Mutating a minibinder against a bacterial luciferase family protein

This site asks a binder for several kinds of chemistry at once. An exposed strand offers backbone hydrogen bonds, hydrophobic side chains on that strand and a neighbouring helix need covering, and acidic residues lie around them. The target is a bacterial luciferase family protein, possibly a single domain of it, and the binder is a 67-residue miniprotein. All structures and outcomes described here are computed, and none is measured.

Target sequence: MTHKSAGPVSFGLDTFGDLTRSPAGDLLPADQVIRNVIEEAVLAEGVDVDFFGVGEHHRPDYAVSAPDVVLAAIASRTKRIRLGSSVVVLSSDDPVRVFERFSTLHAISRGRAELTVGRGSFTESFSLFGYDLSDYEVLFEEKLDLLRAVLDADRDDAAVSWEGSTRASISEQRLHPPTAAPLSA

Starting binder sequence: MLEEIKKLLKELKEHEFTLKELEKFIRLLREREDELADFANVDFTFRLKDGGTRILRIRPRDRRRRR

A model of the two together, with the target as the first chain:
């Protein structure tokens, strides 16, 4: 039995979910890489790593495109490690759906979810999801604004109203599921 | 003391590790935790022996009762 240390430093381990190789040197298929990421997180908790992050990519050289699903599997196999995105590609996603998935992860993990969002380093998600690269700046800025409004409304146990050009407006809607503990974002 | 931490971090950058080897490396860093806290907020990109790329994050904990 190992005791838990509360030292002055937190260690985190982030994976991009990139394709890896077997001991024989062969490139592993994506499904095996995803399963390996889950086992890696379990091991990381076992050696007292404090945070495990999973990236989002929409490219053939990466296995993980839905980090929240992978994080949920990890949450069910771990008890203490904080779990987060590294990062959600917010520009090509829906901030309300992002909130719903991470609020759910937060519930599964009993308060260990951390949400980090970004623009995306690669443009493949835009083409895949049907977005125009000319909207790169406005998509991120408006979706970040909406995500902030959603997180604030949940924190305040309030309805959200929001208008923008990149998504249909929201008028006085409540969020689901509500968080029982604050969600780090 | 700072030089020992820099040496350990340089080894992480220059070698490919198994996860078991990473465990030993983290333990060595934790032995110098107080020194790490003085210059936290660093990330180190490194590679595992399976070819995967990882980031090791080092951050201070919130310890608001220091006097």
């Amino acid at each position: 039995m190992t005791h838990k240390s509360a030292g002055p430093v937190s260690f985190g381990l982030d994976t991009f979910g990139d394709l890896t190789r077997s001991p024989a040197g062969d490139l592993l298929p994506a499904d095996q890489v995803i399963r390996n990421v889950i086992e890696e997180a379990v091991l990381a908790e076992g050696v007292d790593v404090d945070f495990f992050g999973v990236g989002e990519h929409h490219r053939p050289d990466y296995a993980v495109s839905a980090p929240d699903v992978v994080l949920a599997a990890i949450a069910s196999r771990t008890k203490r490690i904080r779990l987060g995105s590294s990062v959600v590609v917010l520009s090509s996603d829906d901030p309300v759906r992002v909130f719903e998935r991470f609020s759910t992860l937060h519930a599964i993990s009993r308060g260990r979810a951390e949400l980090t969002v970004g623009r995306g380093s690669f443009t493949e998600s835009f083409s895949l999801f049907g977005y125009d690269l000319s909207d790169y700046e406005v998509l991120f800025e408006e979706k970040l604004d909406l995500l902030r409004a959603v997180l604030d409304a949940d924190r305040d146990d309030a309805a959200v109203s929001w208008e923008g050009s990149t998504r249909a407006s929201i008028s006085e809607q409540r969020l689901h599921p509500p968080t029982a503990a604050p969600l780090s974002a | 003391m700072l030089e020992e931490i820099k040496k350990l971090l340089k080894e992480l950058k220059e070698h490919e590790f198994t996860l078991k080897e990473l465990e030993k490396f983290i333990r060595l860093l934790r032995e110098r935790e107080d020194e790490l806290a003085d210059f936290a907020n660093v990330d180190f990109t490194f590679r595992l022996k399976d070819g995967g790329t990882r980031i090791l994050r080092i951050r201070p904990r919130d310890r608001r009762r220091r006097r």

In the starting complex, the binder's second strand pairs with the target strand, with binder Ile55, Arg57 and Arg59 making backbone hydrogen bonds to target Asp14, Gly12 and Ser10. The binder's second helix lies across target Phe11 and Leu13 and reaches the target helix bearing Glu40, Leu43 and Val47. Every mutation is in the binder, and each mutant is made from the running best and compared with it.

The first mutant combines A37V and D50N. Binder Ala37, in the second helix, rests on target Pro8, while binder Asp50, in a loop, touches target Thr20 and shares a backbone hydrogen bond with target Arg21. Predicted binding is improved, and both mutations are carried forward. The new residues keep the same partners, so the contacts do not explain the gain. Valine may cover the proline better, or removing a negative charge may help near an acidic surface.

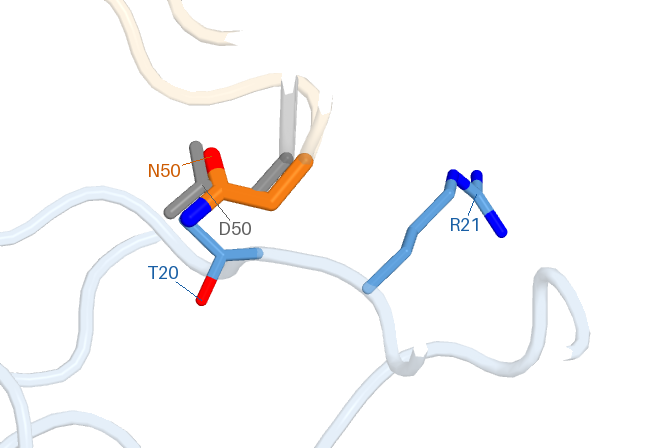
D50N beside target Thr20 and Arg21, with the old side chain in gray, the new one in orange and target residues in blue. Each close-up shows one of several predicted models, with close polar atoms joined by dashes; the discussion ignores those that don't recur across predictions.

D34R reverses the charge of a second-helix residue that only grazes target Pro8. Predicted binding is unchanged, and the running best stays. Arginine makes just as little contact, which suggests that this position is too peripheral for its charge to matter.

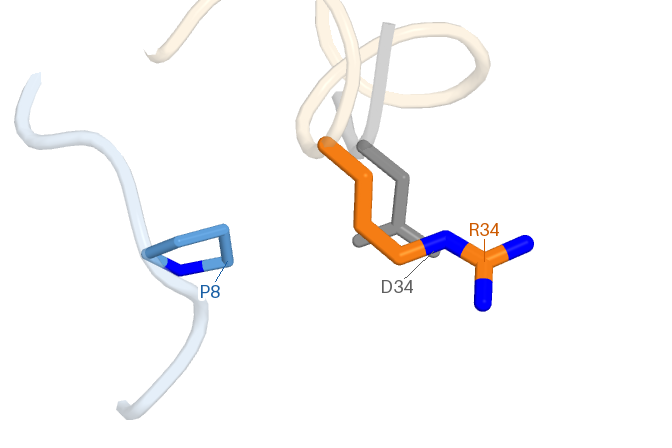
D34R near target Pro8.

I26Y, R54E and R61M come together. On the helix, binder Ile26 touches target Val47 and Val49. On the strand, binder Arg54 hydrogen-bonds to target Thr15 and forms salt bridges with target Asp18 and Glu40. Just beyond the strand, binder Arg61 bonds to the target backbone from Gly7 to Val9 and pairs with target Asp50. The mutant ranks lower and is dropped. The tyrosine reaches target Phe11, Gly12 and Leu13, but the glutamate faces the like charge of target Glu40, and the methionine loses the salt bridge and the bonds to target Gly7 and Val9. Losing the arginines is a plausible cause, though no mutation is isolated.

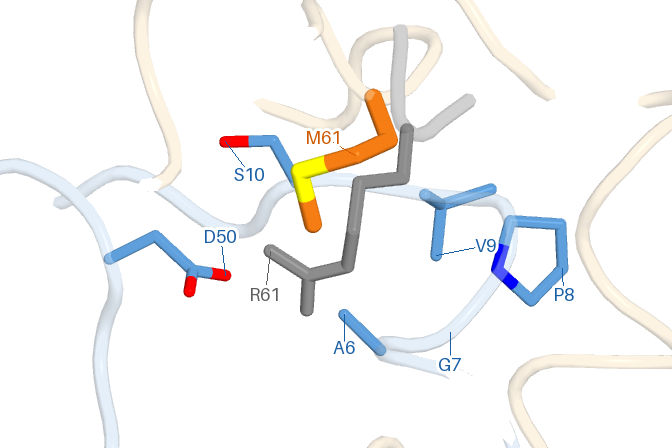
R61M with target Ala6 through Ser10 and Asp50.

L19P replaces a leucine early in the second helix that leans on target Glu40. Computed binding goes down, so leucine stays. Proline makes no lasting contact with the target, probably because its ring cannot reach as far, and it may also alter the start of the helix.

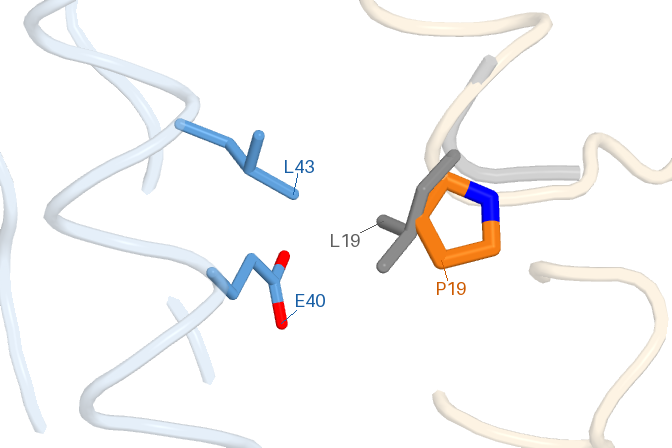
L19P near target Glu40 and Leu43.

L29K changes a helix residue that sits against target Phe11. Predicted binding is sharply reduced, and the mutation is discarded. Lysine still touches the ring, but neighbouring binder Arg30 loses its hydrogen bond to the backbone of target Val9. The likely cost is burial of a charge in a hydrophobic patch, which can be unfavorable even when the contact survives.

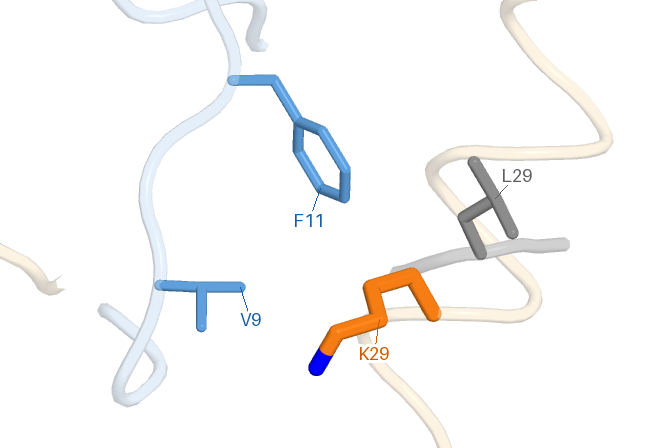
L29K beside target Val9 and Phe11.

The next mutant carries L29V, R54M and L56E. Binder Leu29 and Leu56 meet target Phe11 from the helix and the strand, and binder Arg54 bridges target Asp18 and Glu40. The combination ranks far lower and is not kept. The binder can no longer be placed reliably on the target, so no new contacts can be described. Shrinking one leucine, turning the other into an acid and removing the arginine's charge could all contribute.

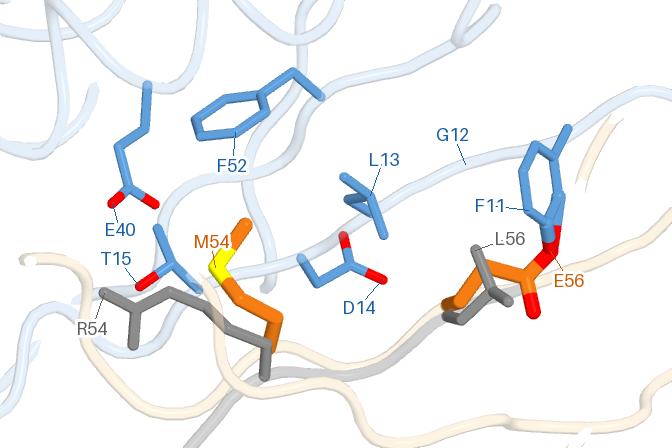
R54M and L56E with target Phe11 through Thr15, Glu40 and Phe52.

G52L is paired with R66K. Binder Gly52, early in the second strand, brushes target Asp18 and Thr20, whereas binder Arg66 in the tail has no stable partner. Computed binding falls steeply, and neither is retained. Leucine now presses on target Asp18 and Thr20, while binder Asn50 lets go of target Thr20 and Arg21, and binder Arg54 loses its bridge to target Asp18. The added bulk probably displaces this end of the strand, a likelier cause than the conservative tail mutation.

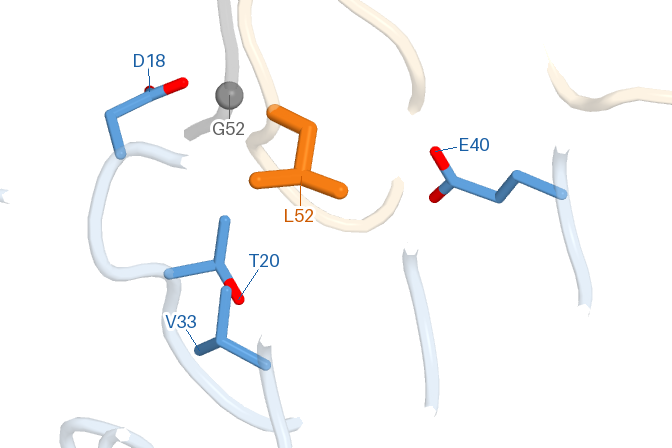
G52L among target Asp18, Thr20, Val33 and Glu40.

I26L, D34K and I55T alter both helix and strand. Binder Ile26 contacts target Val47 and Val49, binder Asp34 skims target Pro8, and the side chain of binder Ile55 lies on target Phe16. The mutant ranks about level, leaving the running best in place. The leucine keeps target Val47, the lysine remains peripheral, and the threonine loses target Phe16 but preserves the backbone bond to target Asp14. A new backbone bond between binder Thr53 and target Phe16 may help offset the lost packing.

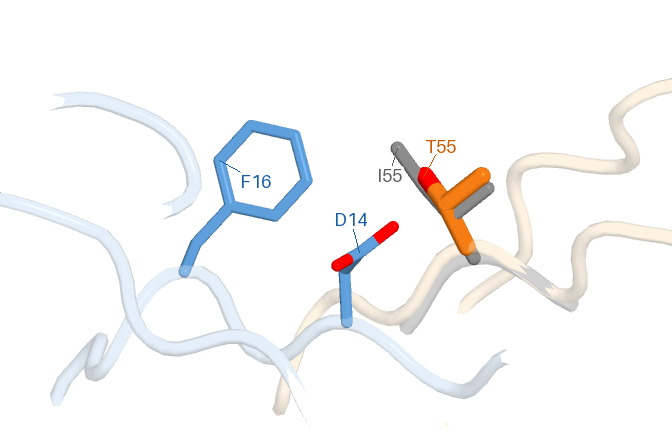
I55T beside target Asp14 and Phe16.

I58F enlarges a second-strand residue that touches target Phe11. It is predicted to improve binding and joins the running best. Phenylalanine covers target Val9 as well as Phe11, and binder Ile26 also comes into contact with target Phe11. The larger ring appears to fill the hydrophobic space between helix and strand more completely.

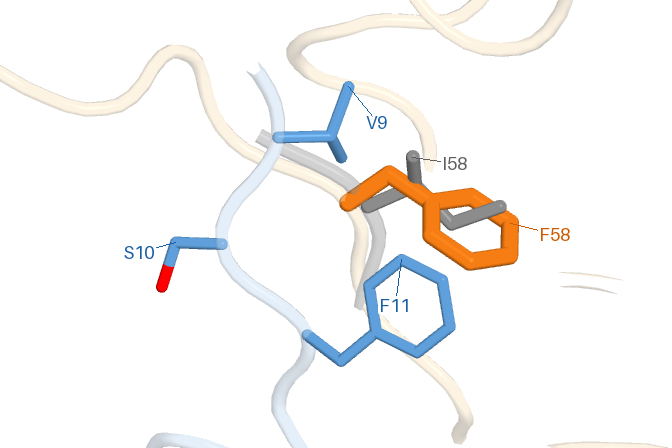
I58F with target Val9, Ser10 and Phe11.

R54Y replaces the arginine that engages target Thr15, Asp18 and Glu40. It is computed to be strongly unfavorable, so arginine remains. Tyrosine lies against target Leu13, Asp14, Thr15 and Phe52 and hydrogen-bonds to target Glu40, but the salt bridges disappear and binder Asn50 leaves target Thr20 and Arg21. Broader packing seems a poor substitute for a positive charge between acidic side chains.

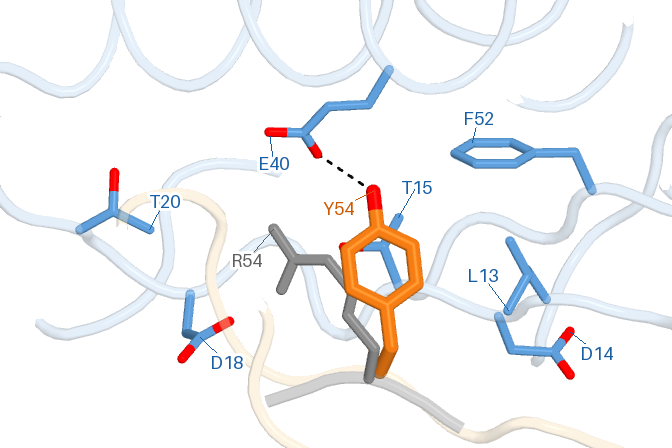
R54Y with target Leu13 through Thr15, Asp18, Thr20, Glu40 and Phe52.

L36M changes another helix leucine that borders target Phe11. Predicted binding is reduced, and the mutation is set aside. Methionine contacts target Val9 instead. Although it is also hydrophobic, its flexible, unbranched chain probably leaves the target's aromatic ring less well covered.

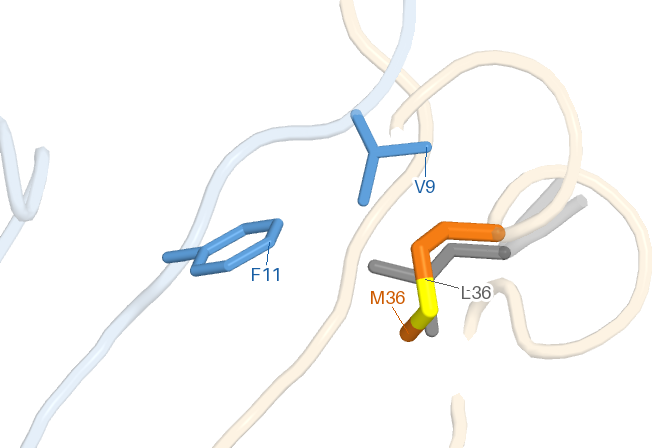
L36M near target Val9 and Phe11.

K10R, I55V and F58I are made together. Binder Lys10, in the first helix, has no steady partner, binder Ile55 lies on target Phe16, and binder Phe58 covers target Val9 and Phe11. This mutant ranks lower and is not adopted. The arginine makes no contact and the valine keeps its predecessor's partners, but isoleucine at position 58 loses target Val9. That reversal of an earlier gain is the most likely cause.

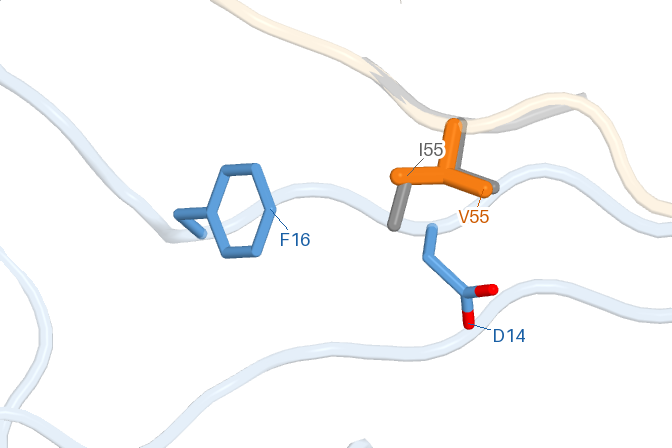
I55V next to target Asp14 and Phe16.

E23F and D34E both fall in the second helix, where binder Glu23 touches target Val47 and binder Asp34 scarcely reaches target Pro8. Computed binding holds steady, and the running best is retained. Phenylalanine spreads over target Leu13, Glu40, Leu43, Ala44 and Val47, and the new glutamate settles on target Pro8. Binder Phe46 loses target Leu13, however, so the ring may partly be trading one contact for another.

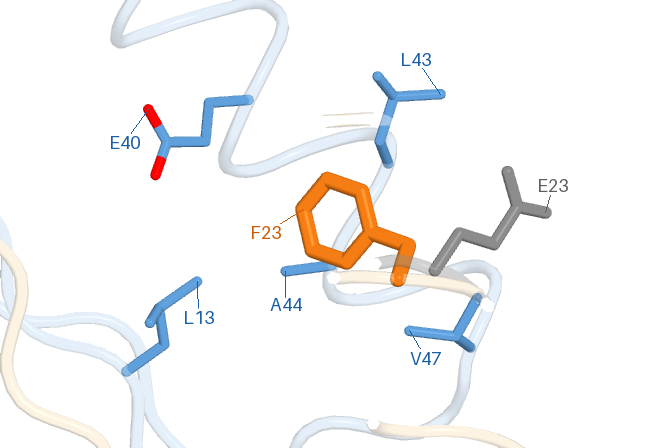
E23F with target Leu13, Glu40, Leu43, Ala44 and Val47.

G52H and R63W change the glycine near target Asp18 and Thr20 and a tail arginine with no lasting contact. The pair is predicted to impair binding severely and is rejected. No dependable bound arrangement emerges. As with leucine, a side chain at position 52 may crowd the target or disfavor a backbone shape open to glycine, although both mutants also alter the tail.

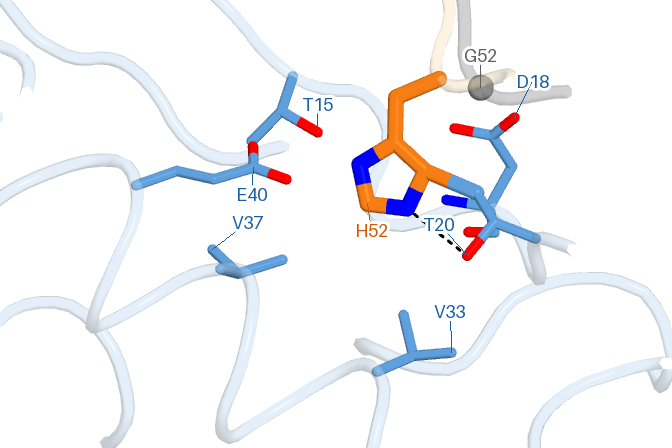
G52H with target Thr15, Asp18, Thr20, Val33, Val37 and Glu40.

Another mutant brings together L2S, E23M and D38P. Binder Leu2 in the first helix and Asp38 in the second have no regular contact with the target, while binder Glu23 touches target Val47. Computed binding goes up, and all three enter the running best. Methionine lies along target Leu43, Ala44 and Val47, and binder Leu22 takes over from binder Phe46 on target Leu13. A flexible nonpolar chain plausibly suits this helix face, but the phenylalanine mutant brings no gain, and the serine or proline may contribute through the binder's own fold.

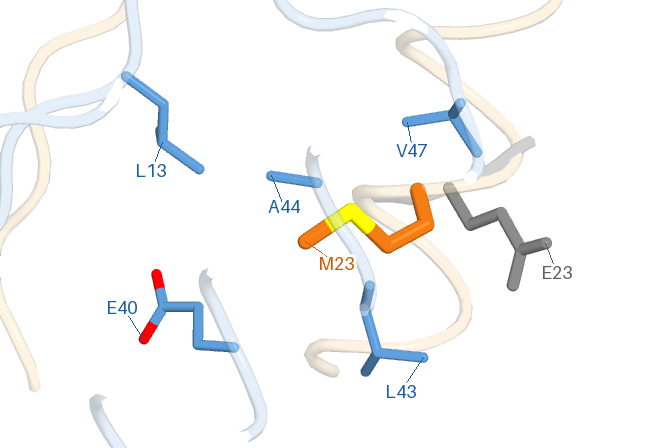
E23M with target Leu13, Glu40, Leu43, Ala44 and Val47.

F46D and R61D each introduce an aspartate. Binder Phe46, in the first strand, now only skims target Leu13, while binder Arg61 holds the target backbone from Gly7 to Val9 and pairs with target Asp50. Predicted binding is reduced, and both are dropped. Position 46 loses touch with the target, position 61 keeps only its backbone bond to target Pro8, and binder Glu33 comes away from target Val9. As in the R61M mutant, losing the arginine's polar contacts probably matters, though an acid at position 46 could also unsettle the fold.

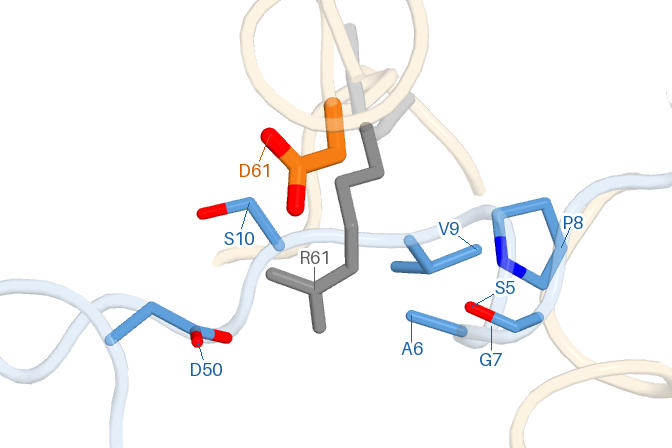
R61D with target Ser5 through Ser10 and Asp50.

I55V, now alone, trims the strand residue that bonds to target Asp14 and rests on target Phe16. Predicted binding is unchanged, so isoleucine stays. Valine preserves these interactions, which supports attributing the earlier loss in its company to F58I.

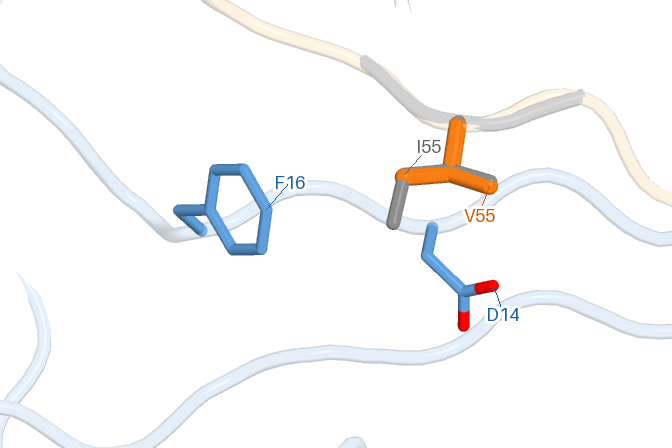
I55V with target Asp14 and Phe16.

R57Q removes the charge from a strand residue that touches target Gly12 and Phe51 and forms a salt bridge with target Asp14. It ranks about the same and is not carried forward. Glutamine loses target Phe51 but keeps the backbone bond to target Gly12 and hydrogen-bonds to target Asp14. A neutral polar partner apparently suffices here.

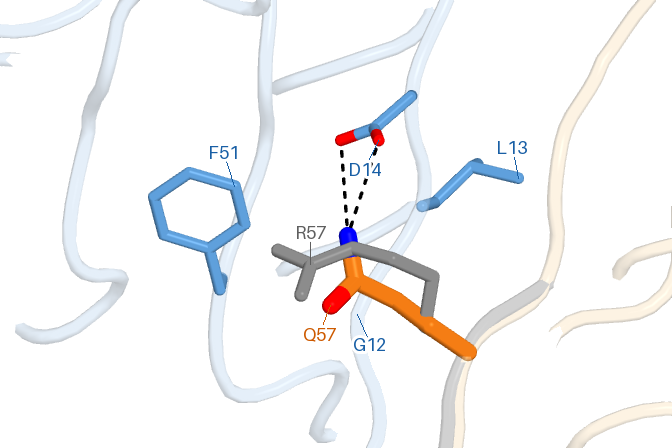
R57Q with target Gly12, Leu13, Asp14 and Phe51.

The best design overall carries L2S, E23M, A37V, D38P, D50N and I58F. It ranks far higher than the starting binder, and its interface is predicted with confidence.

Final binder sequence: MSEEIKKLLKELKEHEFTLKELMKFIRLLREREDELVPFANVDFTFRLKNGGTRILRFRPRDRRRRR

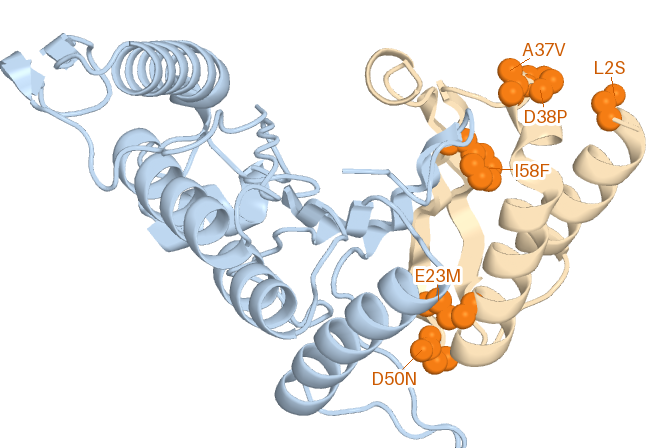
The final complex, with the target in pale blue, the binder in pale orange and side chains that differ from the start as orange spheres.

The predictions favor a binder that pairs its backbone with the target strand through positions 55, 57 and 59 and encloses target Phe11 in well-fitted hydrophobic side chains. Leucine at binder positions 29 and 36 and phenylalanine at 58 have the clearest support. Against the target helix they favor binder Leu19 and, less certainly, Met23. At the acidic edges they favor arginine at binder position 54, between target Asp18 and Glu40, and probably at 61, beside target Asp50. Binder position 52 appears best left as glycine, while 34, 55 and 57 tolerate some variation.

The changes to avoid, by these predictions, are a buried charge beside target Phe11, proline at binder position 19, bulk at position 52, and giving up the arginine at 54 or 61, even for a residue that touches more of the target.